The target is a DUF538 family protein from Pentapetalae.

Target sequence: MQKPLPELLKDYDLAVGIFPRDATNYEFNEETGKLTVYIPSICEVGYKDSSVLRFSTTVTGYLEKGKLADIDGMKTKVMIWVKVSCISADGGKLHFTAGMKKNQE

Starting nanobody, numbered sequentially along the chain: EVQLVESGGGLVQPGGSLRLSCAASGRLSGIFVTGWYRQAPGKGRELVAGINVSDGTTGYADSVKGRFTISRDNAKNTLYLQMNSLRPEDTAVYYCAFYKQVEGYGFFQFKDYWGQGTLVTVSS

Structure prediction before any mutation:
Amino acid sequence: MQKPLPELLKDYDLAVGIFPRDATNYEFNEETGKLTVYIPSICEVGYKDSSVLRFSTTVTGYLEKGKLADIDGMKTKVMIWVKVSCISADGGKLHFTAGMKKNQE
Amino acid sequence: EVQLVESGGGLVQPGGSLRLSCAASGRLSGIFVTGWYRQAPGKGRELVAGINVSDGTTGYADSVKGRFTISRDNAKNTLYLQMNSLRPEDTAVYYCAFYKQVEGYGFFQFKDYWGQGTLVTVSS
């Protein structure tokens, strides 16, 4: 029996409120770390600092302790919509990475 | 730090064209989105156009779609706004803005940098 998505995220030291509350259907491969989250429809979620996330109907990424990496299907609006590529946790705080890998040649 | 200098503003007749430039210098590592805002007298600052640094994706305000084109020259660290078919309602001070991703508290943290603005006047 599959545990609820918030409990899975908590096991990996991530905040339970990253995804919309109706994102209850997911697939997770423990061997590869691949997480696929199904969302009934495209939606936007606002946060207290005025930031917003837009979710497509399928969101994928690689889940590891304190991090969801190589995300696809999640964008934030900074001037225009930009891809969120990584979410990580540090000391109970969440950090989002928009678009770029840390090194570009 | 990041320094932005706009140029290219001026007086132009309706239907005319102008090309704005924004020369960027300083510590540009971490800049992920750049664009143009404008502010008409007595009004709030509004987005005109933006461009994603990594993939070149653009966005435009509805009022300028089809008339304005944003572009970047990475070698010169310069952002451009080509403004065609100008109208009196495009009259404003135009500001370029660069957004840098930074670490901080909360969900998404960034620092914005702004130029001092360049005046565009569209008048007969």

All structures and binding outcomes described here are computed predictions, and none comes from an experiment.

Trial 1 introduces G35M and I51L into the nanobody, and predicted affinity falls sharply. Gly35 in CDR1 originally grazes target Met79, and Ile51 in CDR2 grazes target Ile80. The variant cannot be placed reliably on the target, perhaps because methionine fills space that glycine leaves open. The starting design remains the baseline, the best design so far, on which each new trial builds.

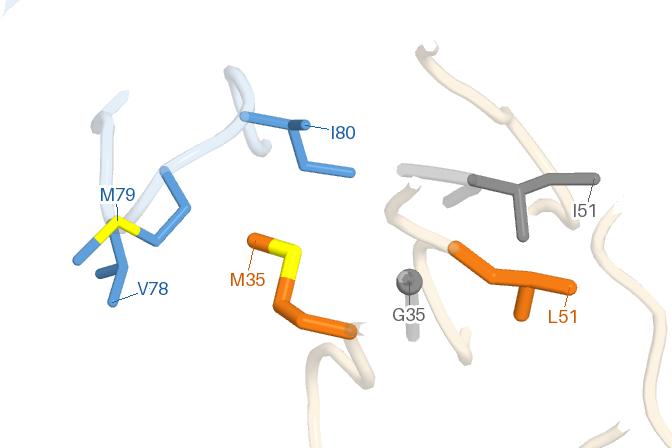
G35M and I51L near target Val78, Met79 and Ile80, with old side chains gray, new ones orange and target residues blue. Each close-up shows one of several predicted models, with close polar atoms joined by dashes; the text goes by what most predictions agree on, which may be fewer bonds.

Trial 2 combines Y105Q and F108D in CDR3, leaving predicted affinity about the same. Tyr105 rests against target Lys93, whereas glutamine only brushes Leu94 and His95. Phe108 covers target Thr76, Val78, Phe96 and Ala98, while aspartate sits beside the like-charged Asp49. The contacts do not explain why this unfavorable-looking exchange is tolerated. Neither replacement is kept.

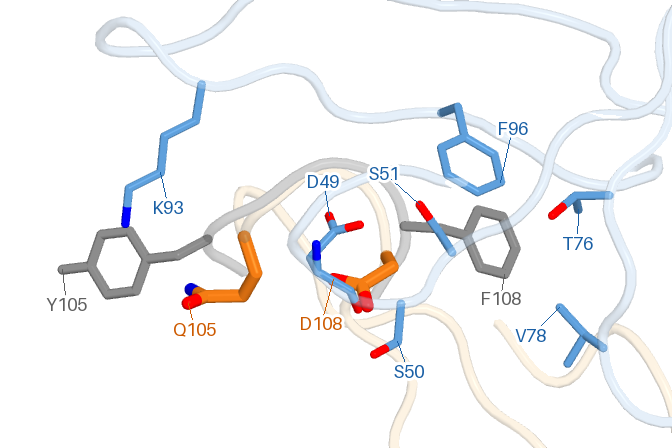
F108D and Y105Q near target Asp49, Val78, Lys93 and Phe96.

In trial 3, G50S with F108M is expected to reduce affinity greatly. Gly50 in CDR2 lies at the edge of target Met79 and Ile80, and the variant has no dependable bound structure. Since position 108 has tolerated the more drastic aspartate, the added side chain at 50 is the likelier cause. Both are discarded.

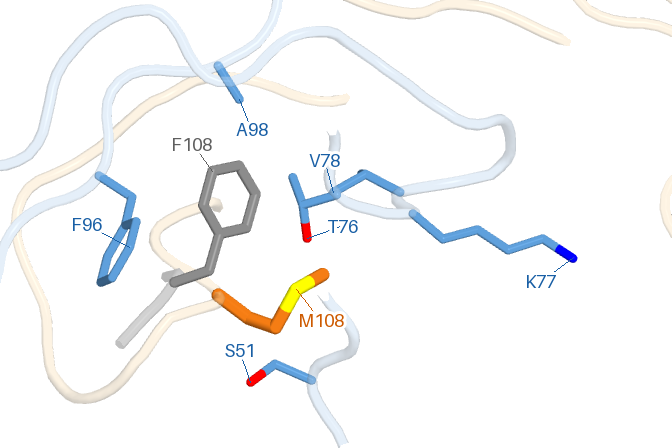
F108M near target Thr76, Val78, Phe96 and Ala98.

Trial 4 pairs G50Y with G106R, and predicted affinity drops steeply. Gly106 in CDR3 lightly touches target Leu94 in the baseline, but the variant's binding geometry is unresolved. Large side chains in place of glycines could crowd the interface or restrict the backbone, and the pair is dropped.

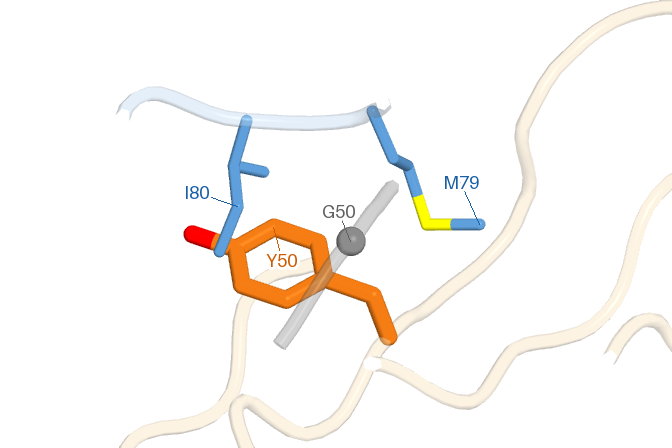
G50Y near target Met79 and Ile80.

Trial 5 makes F32L and F107Y, with little change in predicted affinity. In CDR1, Phe32 contacts target Val78 and Ala98; leucine keeps Ala98 and trades Val78 for Val82, another hydrophobic partner. In CDR3, Tyr107 retains the phenylalanine's contacts with target Tyr47, Leu94 and Phe96, adds Asp49 and forms a main-chain hydrogen bond with Phe96. These conservative replacements are not adopted.

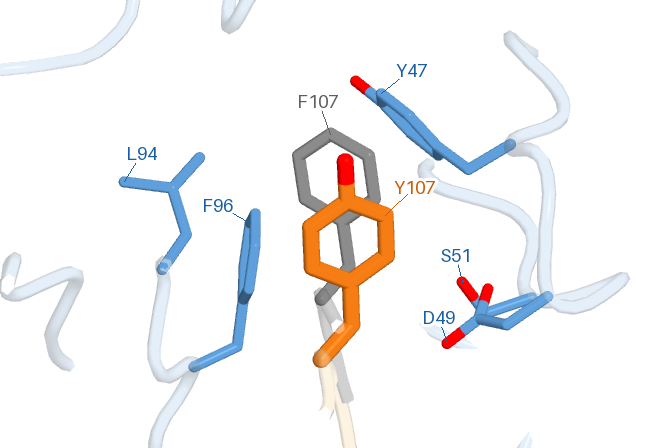
F107Y near target Tyr47, Asp49, Leu94 and Phe96.

Trial 6 combines Y99R with F107Y, giving a large fall in predicted affinity. Tyr99 in CDR3 lies against target Val78 and Met79, and the variant has no credible docked arrangement. Because F107Y was tolerated in trial 5, suspicion falls on arginine, whose charge would suit these nonpolar partners poorly. The baseline stands.

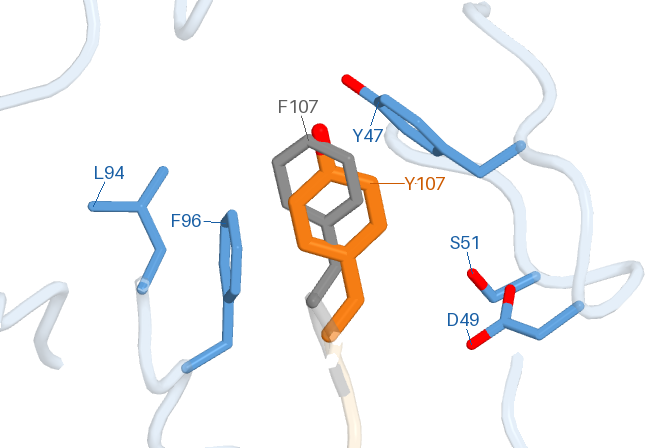
F107Y near target Tyr47, Ser51, Leu94 and Phe96.

In trial 7, F32I and G35D are expected to reduce affinity severely. The contacts of Phe32 with target Val78 and Ala98 cannot be followed into the variant, whose placement is uncertain. Leucine was accepted at 32, so the more plausible problem is the bulk and charge of Asp35 beside target Met79. Neither is retained.

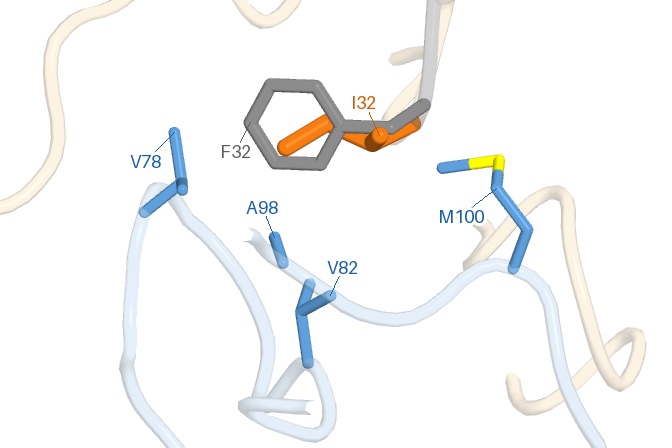
F32I near target Val78, Val82, Ala98 and Met100.

Trial 8 places G50I and N52F in CDR2, and predicted affinity falls far below the baseline. Gly50 skims target Met79 and Ile80, and Asn52 skims Ile80 and Val82. No trustworthy complex emerges for the variant, suggesting that larger side chains may not fit here even when hydrophobic. Both are set aside.

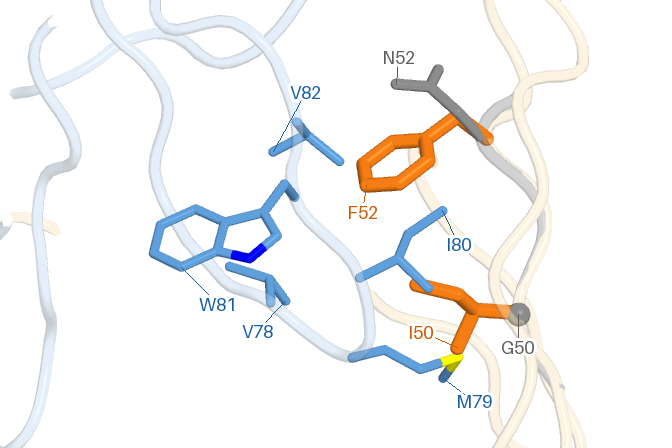
N52F and G50I near target Met79, Ile80 and Val82, with the variant laid onto the earlier design's pose.

Trial 9 introduces F32Y and N52A, and predicted affinity holds roughly steady. Tyrosine preserves the ring contacts with target Val78 and Ala98, and Ala52 settles against Val82 more fully than asparagine does. Meanwhile, binder Val33 loses target Val78 and binder Phe107 loses Leu94, which may offset any gain. The baseline is unchanged.

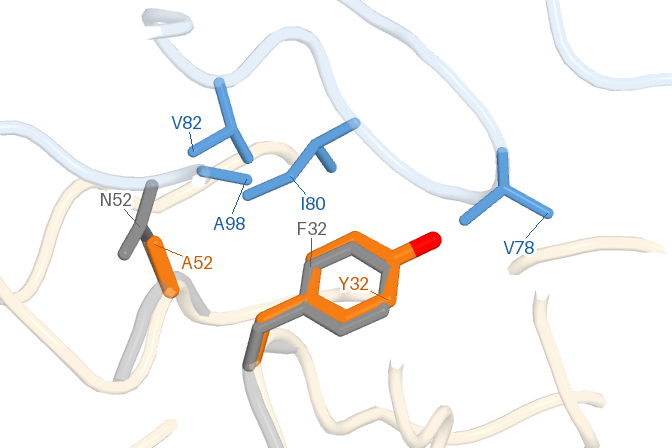
F32Y and N52A near target Val78, Ile80, Val82 and Ala98, with the old binder laid onto the new pose.

Trial 10 makes Y105P and D112S in CDR3, and predicted affinity rises. Proline gives up the tyrosine's contact with target Lys93, and neither Pro105 nor either residue at 112 engages the target consistently. Elsewhere, binder Val33 and Asn52 gain target Val82, and Asn52 hydrogen-bonds to the Trp81 backbone, while Val33 loses Val78 and Phe108 loses Thr76. The benefit may be indirect, through a stiffer or reshaped loop, and cannot be assigned to either replacement. This variant becomes the baseline.

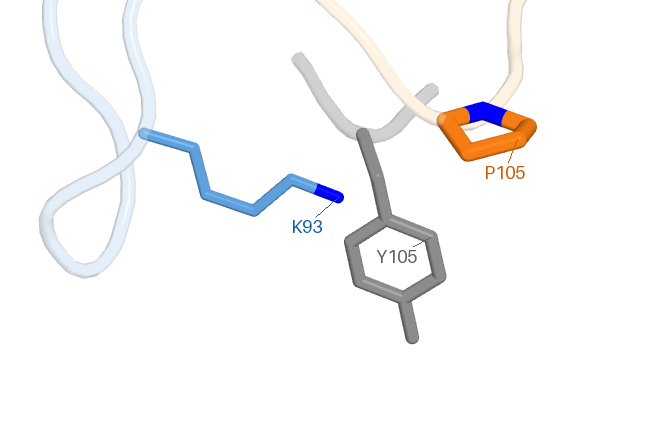
Y105P near target Lys93.

Trial 11 combines G35Y and F107W, which are expected to reduce affinity substantially. In the new baseline, Phe107 nestles among target Tyr47, Asp49, Ser51, Leu94 and Phe96, with backbone hydrogen bonds to Asp49 and Phe96. The variant lacks a reliable binding mode. Tryptophan may be too large, but tyrosine at 35 could equally crowd target Met79. Both are dropped.

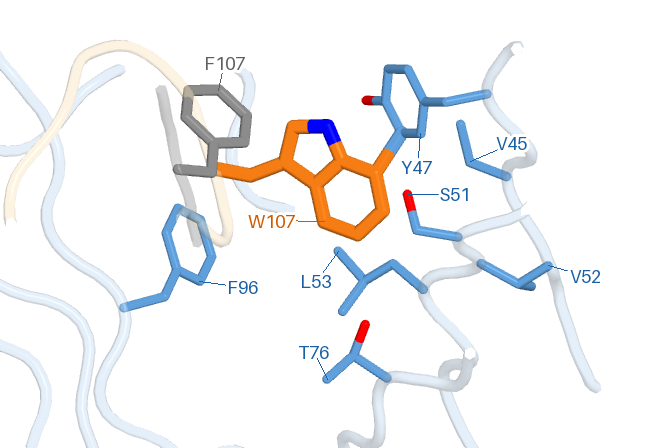
F107W near target Tyr47, Ser51, Leu53 and Phe96.

With I51L and Y99V in trial 12, predicted affinity is essentially unchanged. Leu51 grazes target Ile80 as isoleucine does, and Val99 keeps Val78 but loses Met79. Binder Val33 moves from target Ile80 and Val82 to Val78, Phe108 gains Ser51 and Leu53, and Asn52 loses its hydrogen bond. The pair is not kept, though the tolerance of I51L points to G35M as the problem in trial 1.

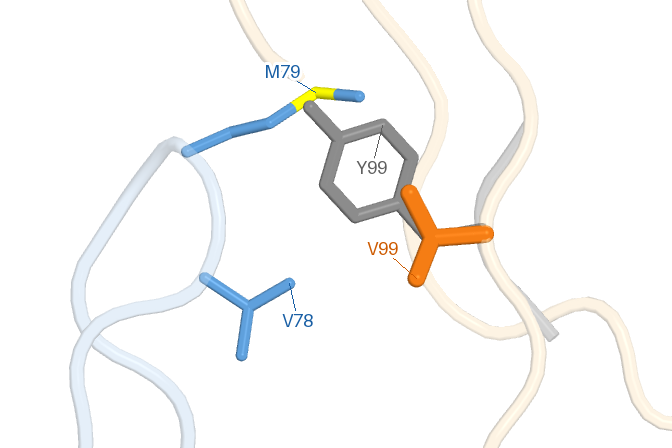
Y99V near target Val78 and Met79.

Trial 13 introduces G35S and F107I, and predicted affinity declines steeply. Isoleucine removes the aromatic ring next to target Tyr47 and Phe96, and the variant's position on the target is undetermined. Every replacement of binder Gly35 has accompanied a large loss, so even serine may be too big, although F107I could contribute. The baseline stays.

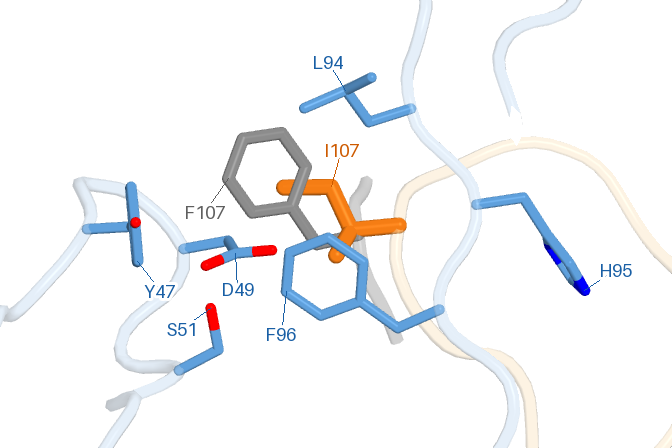
F107I near target Tyr47, Asp49, Leu94 and Phe96.

In trial 14, F32Y with Q101R produces a large drop in predicted affinity. Baseline Phe32 touches target Val78, Val82 and Ala98, and Gln101 in CDR3 hydrogen-bonds to the backbone of Phe96 and Ala98. The variant yields no convincing complex. F32Y was tolerated earlier, so the long, charged arginine probably fails to reproduce the amide's fit against the target strand. Neither carries forward.

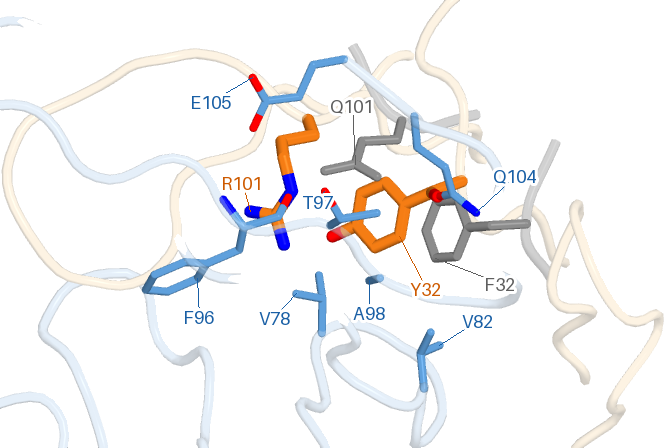
F32Y and Q101R near target Val78, Val82, Phe96 and Ala98.

Trial 15 pairs G50I with F108V, and predicted affinity falls heavily. Phe108 contacts target Val78, Phe96 and Ala98 in the baseline, while the variant cannot be docked with confidence. Valine offers less surface, but the recurring feature of such losses is a side chain at binder position 50, beside target Met79 and Ile80. The pair is discarded.

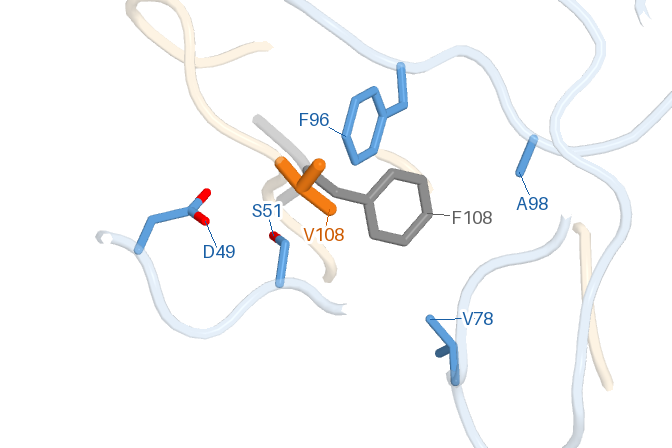
F108V near target Val78, Phe96 and Ala98, with the variant laid onto the earlier design's pose.

Trial 16 makes T58K and G106I, which are expected to reduce affinity. In CDR2, lysine loses the threonine's light contact with target Ile80. Gly106 skirts target Asp49, Leu94 and His95, whereas isoleucine presses on Asp49, a poor partner for a nonpolar group. Binder Val33 trades target Val82 for Val78 and Phe108 gains Leu53 and Thr76, but Asn52 loses its hydrogen bond and Phe107 its packing with Asp49. Either replacement could be responsible, and neither is kept.

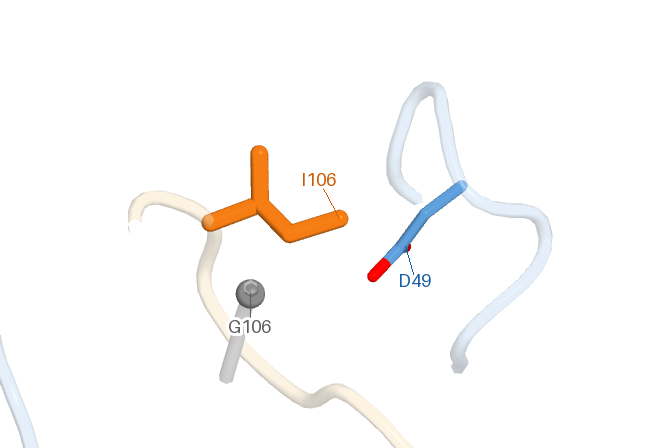
G106I near target Asp49.

Trial 17 introduces Y99N and G106P, and predicted affinity falls. Asn99 keeps target Val78 but not Met79, and Pro106 stays marginally in touch with Leu94 and His95. Binder Val33 loses target Ile80, and Asn52 loses Val82 and its bond to Trp81. Valine at 99 also gave up Met79 without a net cost, so asparagine's polarity or proline's constraint on the loop is the likelier explanation. The baseline is retained.

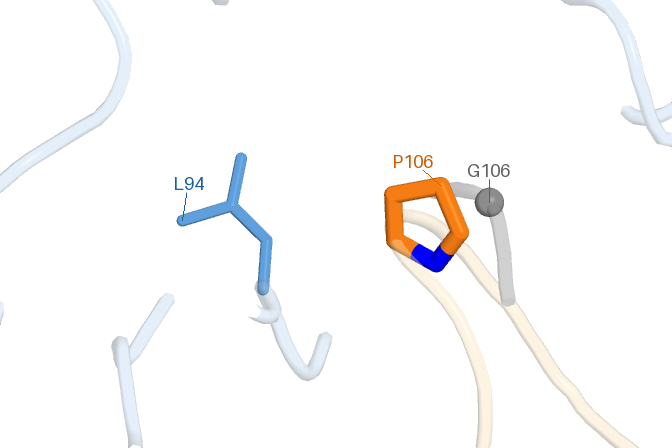
G106P near target Leu94, with the old binder laid onto the new pose.

In trial 18, T58D and Q101N are expected to enhance affinity. Asp58 grazes target Ile80 much as threonine does. The shorter Asn101 keeps the hydrogen bond to the Ala98 backbone, gives up that to Phe96 and lies against Thr97. Binder Val33 regains target Val78 and Phe110 gains Thr76 and Ala98, while Asn52 loses Trp81 and Val82 and Phe107 loses its bond to Asp49. CDR3 may be reseating along the target strand, but the two contributions are not separated. Both replacements enter the baseline.

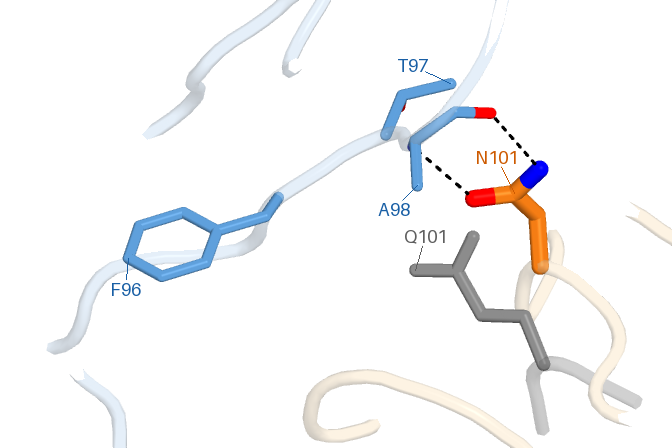
Q101N near target Phe96, Thr97 and Ala98.

The best design carries T58D, Q101N, Y105P and D112S. Its predicted affinity is far above that of the starting nanobody, and its modelled interface is moderately confident.

Final sequence: EVQLVESGGGLVQPGGSLRLSCAASGRLSGIFVTGWYRQAPGKGRELVAGINVSDGTDGYADSVKGRFTISRDNAKNTLYLQMNSLRPEDTAVYYCAFYKNVEGPGFFQFKSYWGQGTLVTVSS

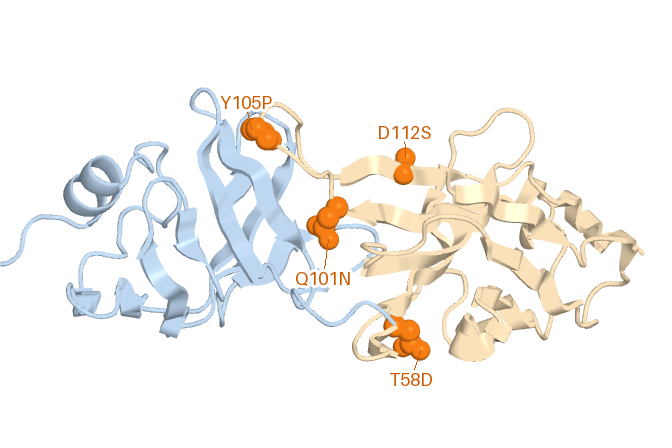
The whole final complex, with the target pale blue, the binder pale orange and side chains that differ from the start as orange spheres.

The predictions favor a binder that covers the target's hydrophobic stretch from Val78 to Val82 and hydrogen-bonds to the strand from Leu94 to Ala98. Binder Phe32, Val33 and Tyr99, with framework Tyr37 and Leu47 around target Met79, supply the nonpolar cover, and Phe110 adds Thr76, Val78 and Ala98. Leucine or tyrosine at 32 and valine at 99 appear acceptable. Neutral amides suit the strand: Asn101 bonds to the backbone of target Ala98, and Gln109 to that of Leu94 and Phe96. Binder Phe107 and Phe108, prominent at the start, are no longer among the main contacts, while Pro105 and Ser112, like Asp58 and Asn101, are supported only as a pair.

The predictions also favor keeping glycine at binder positions 35 and 50, apparently to leave room near target Met79 and Ile80, and more tentatively at 106. They disfavor arginine at 99 or 101 and possibly a bulky ring at 52, although each of these cautions is inferred from paired replacements.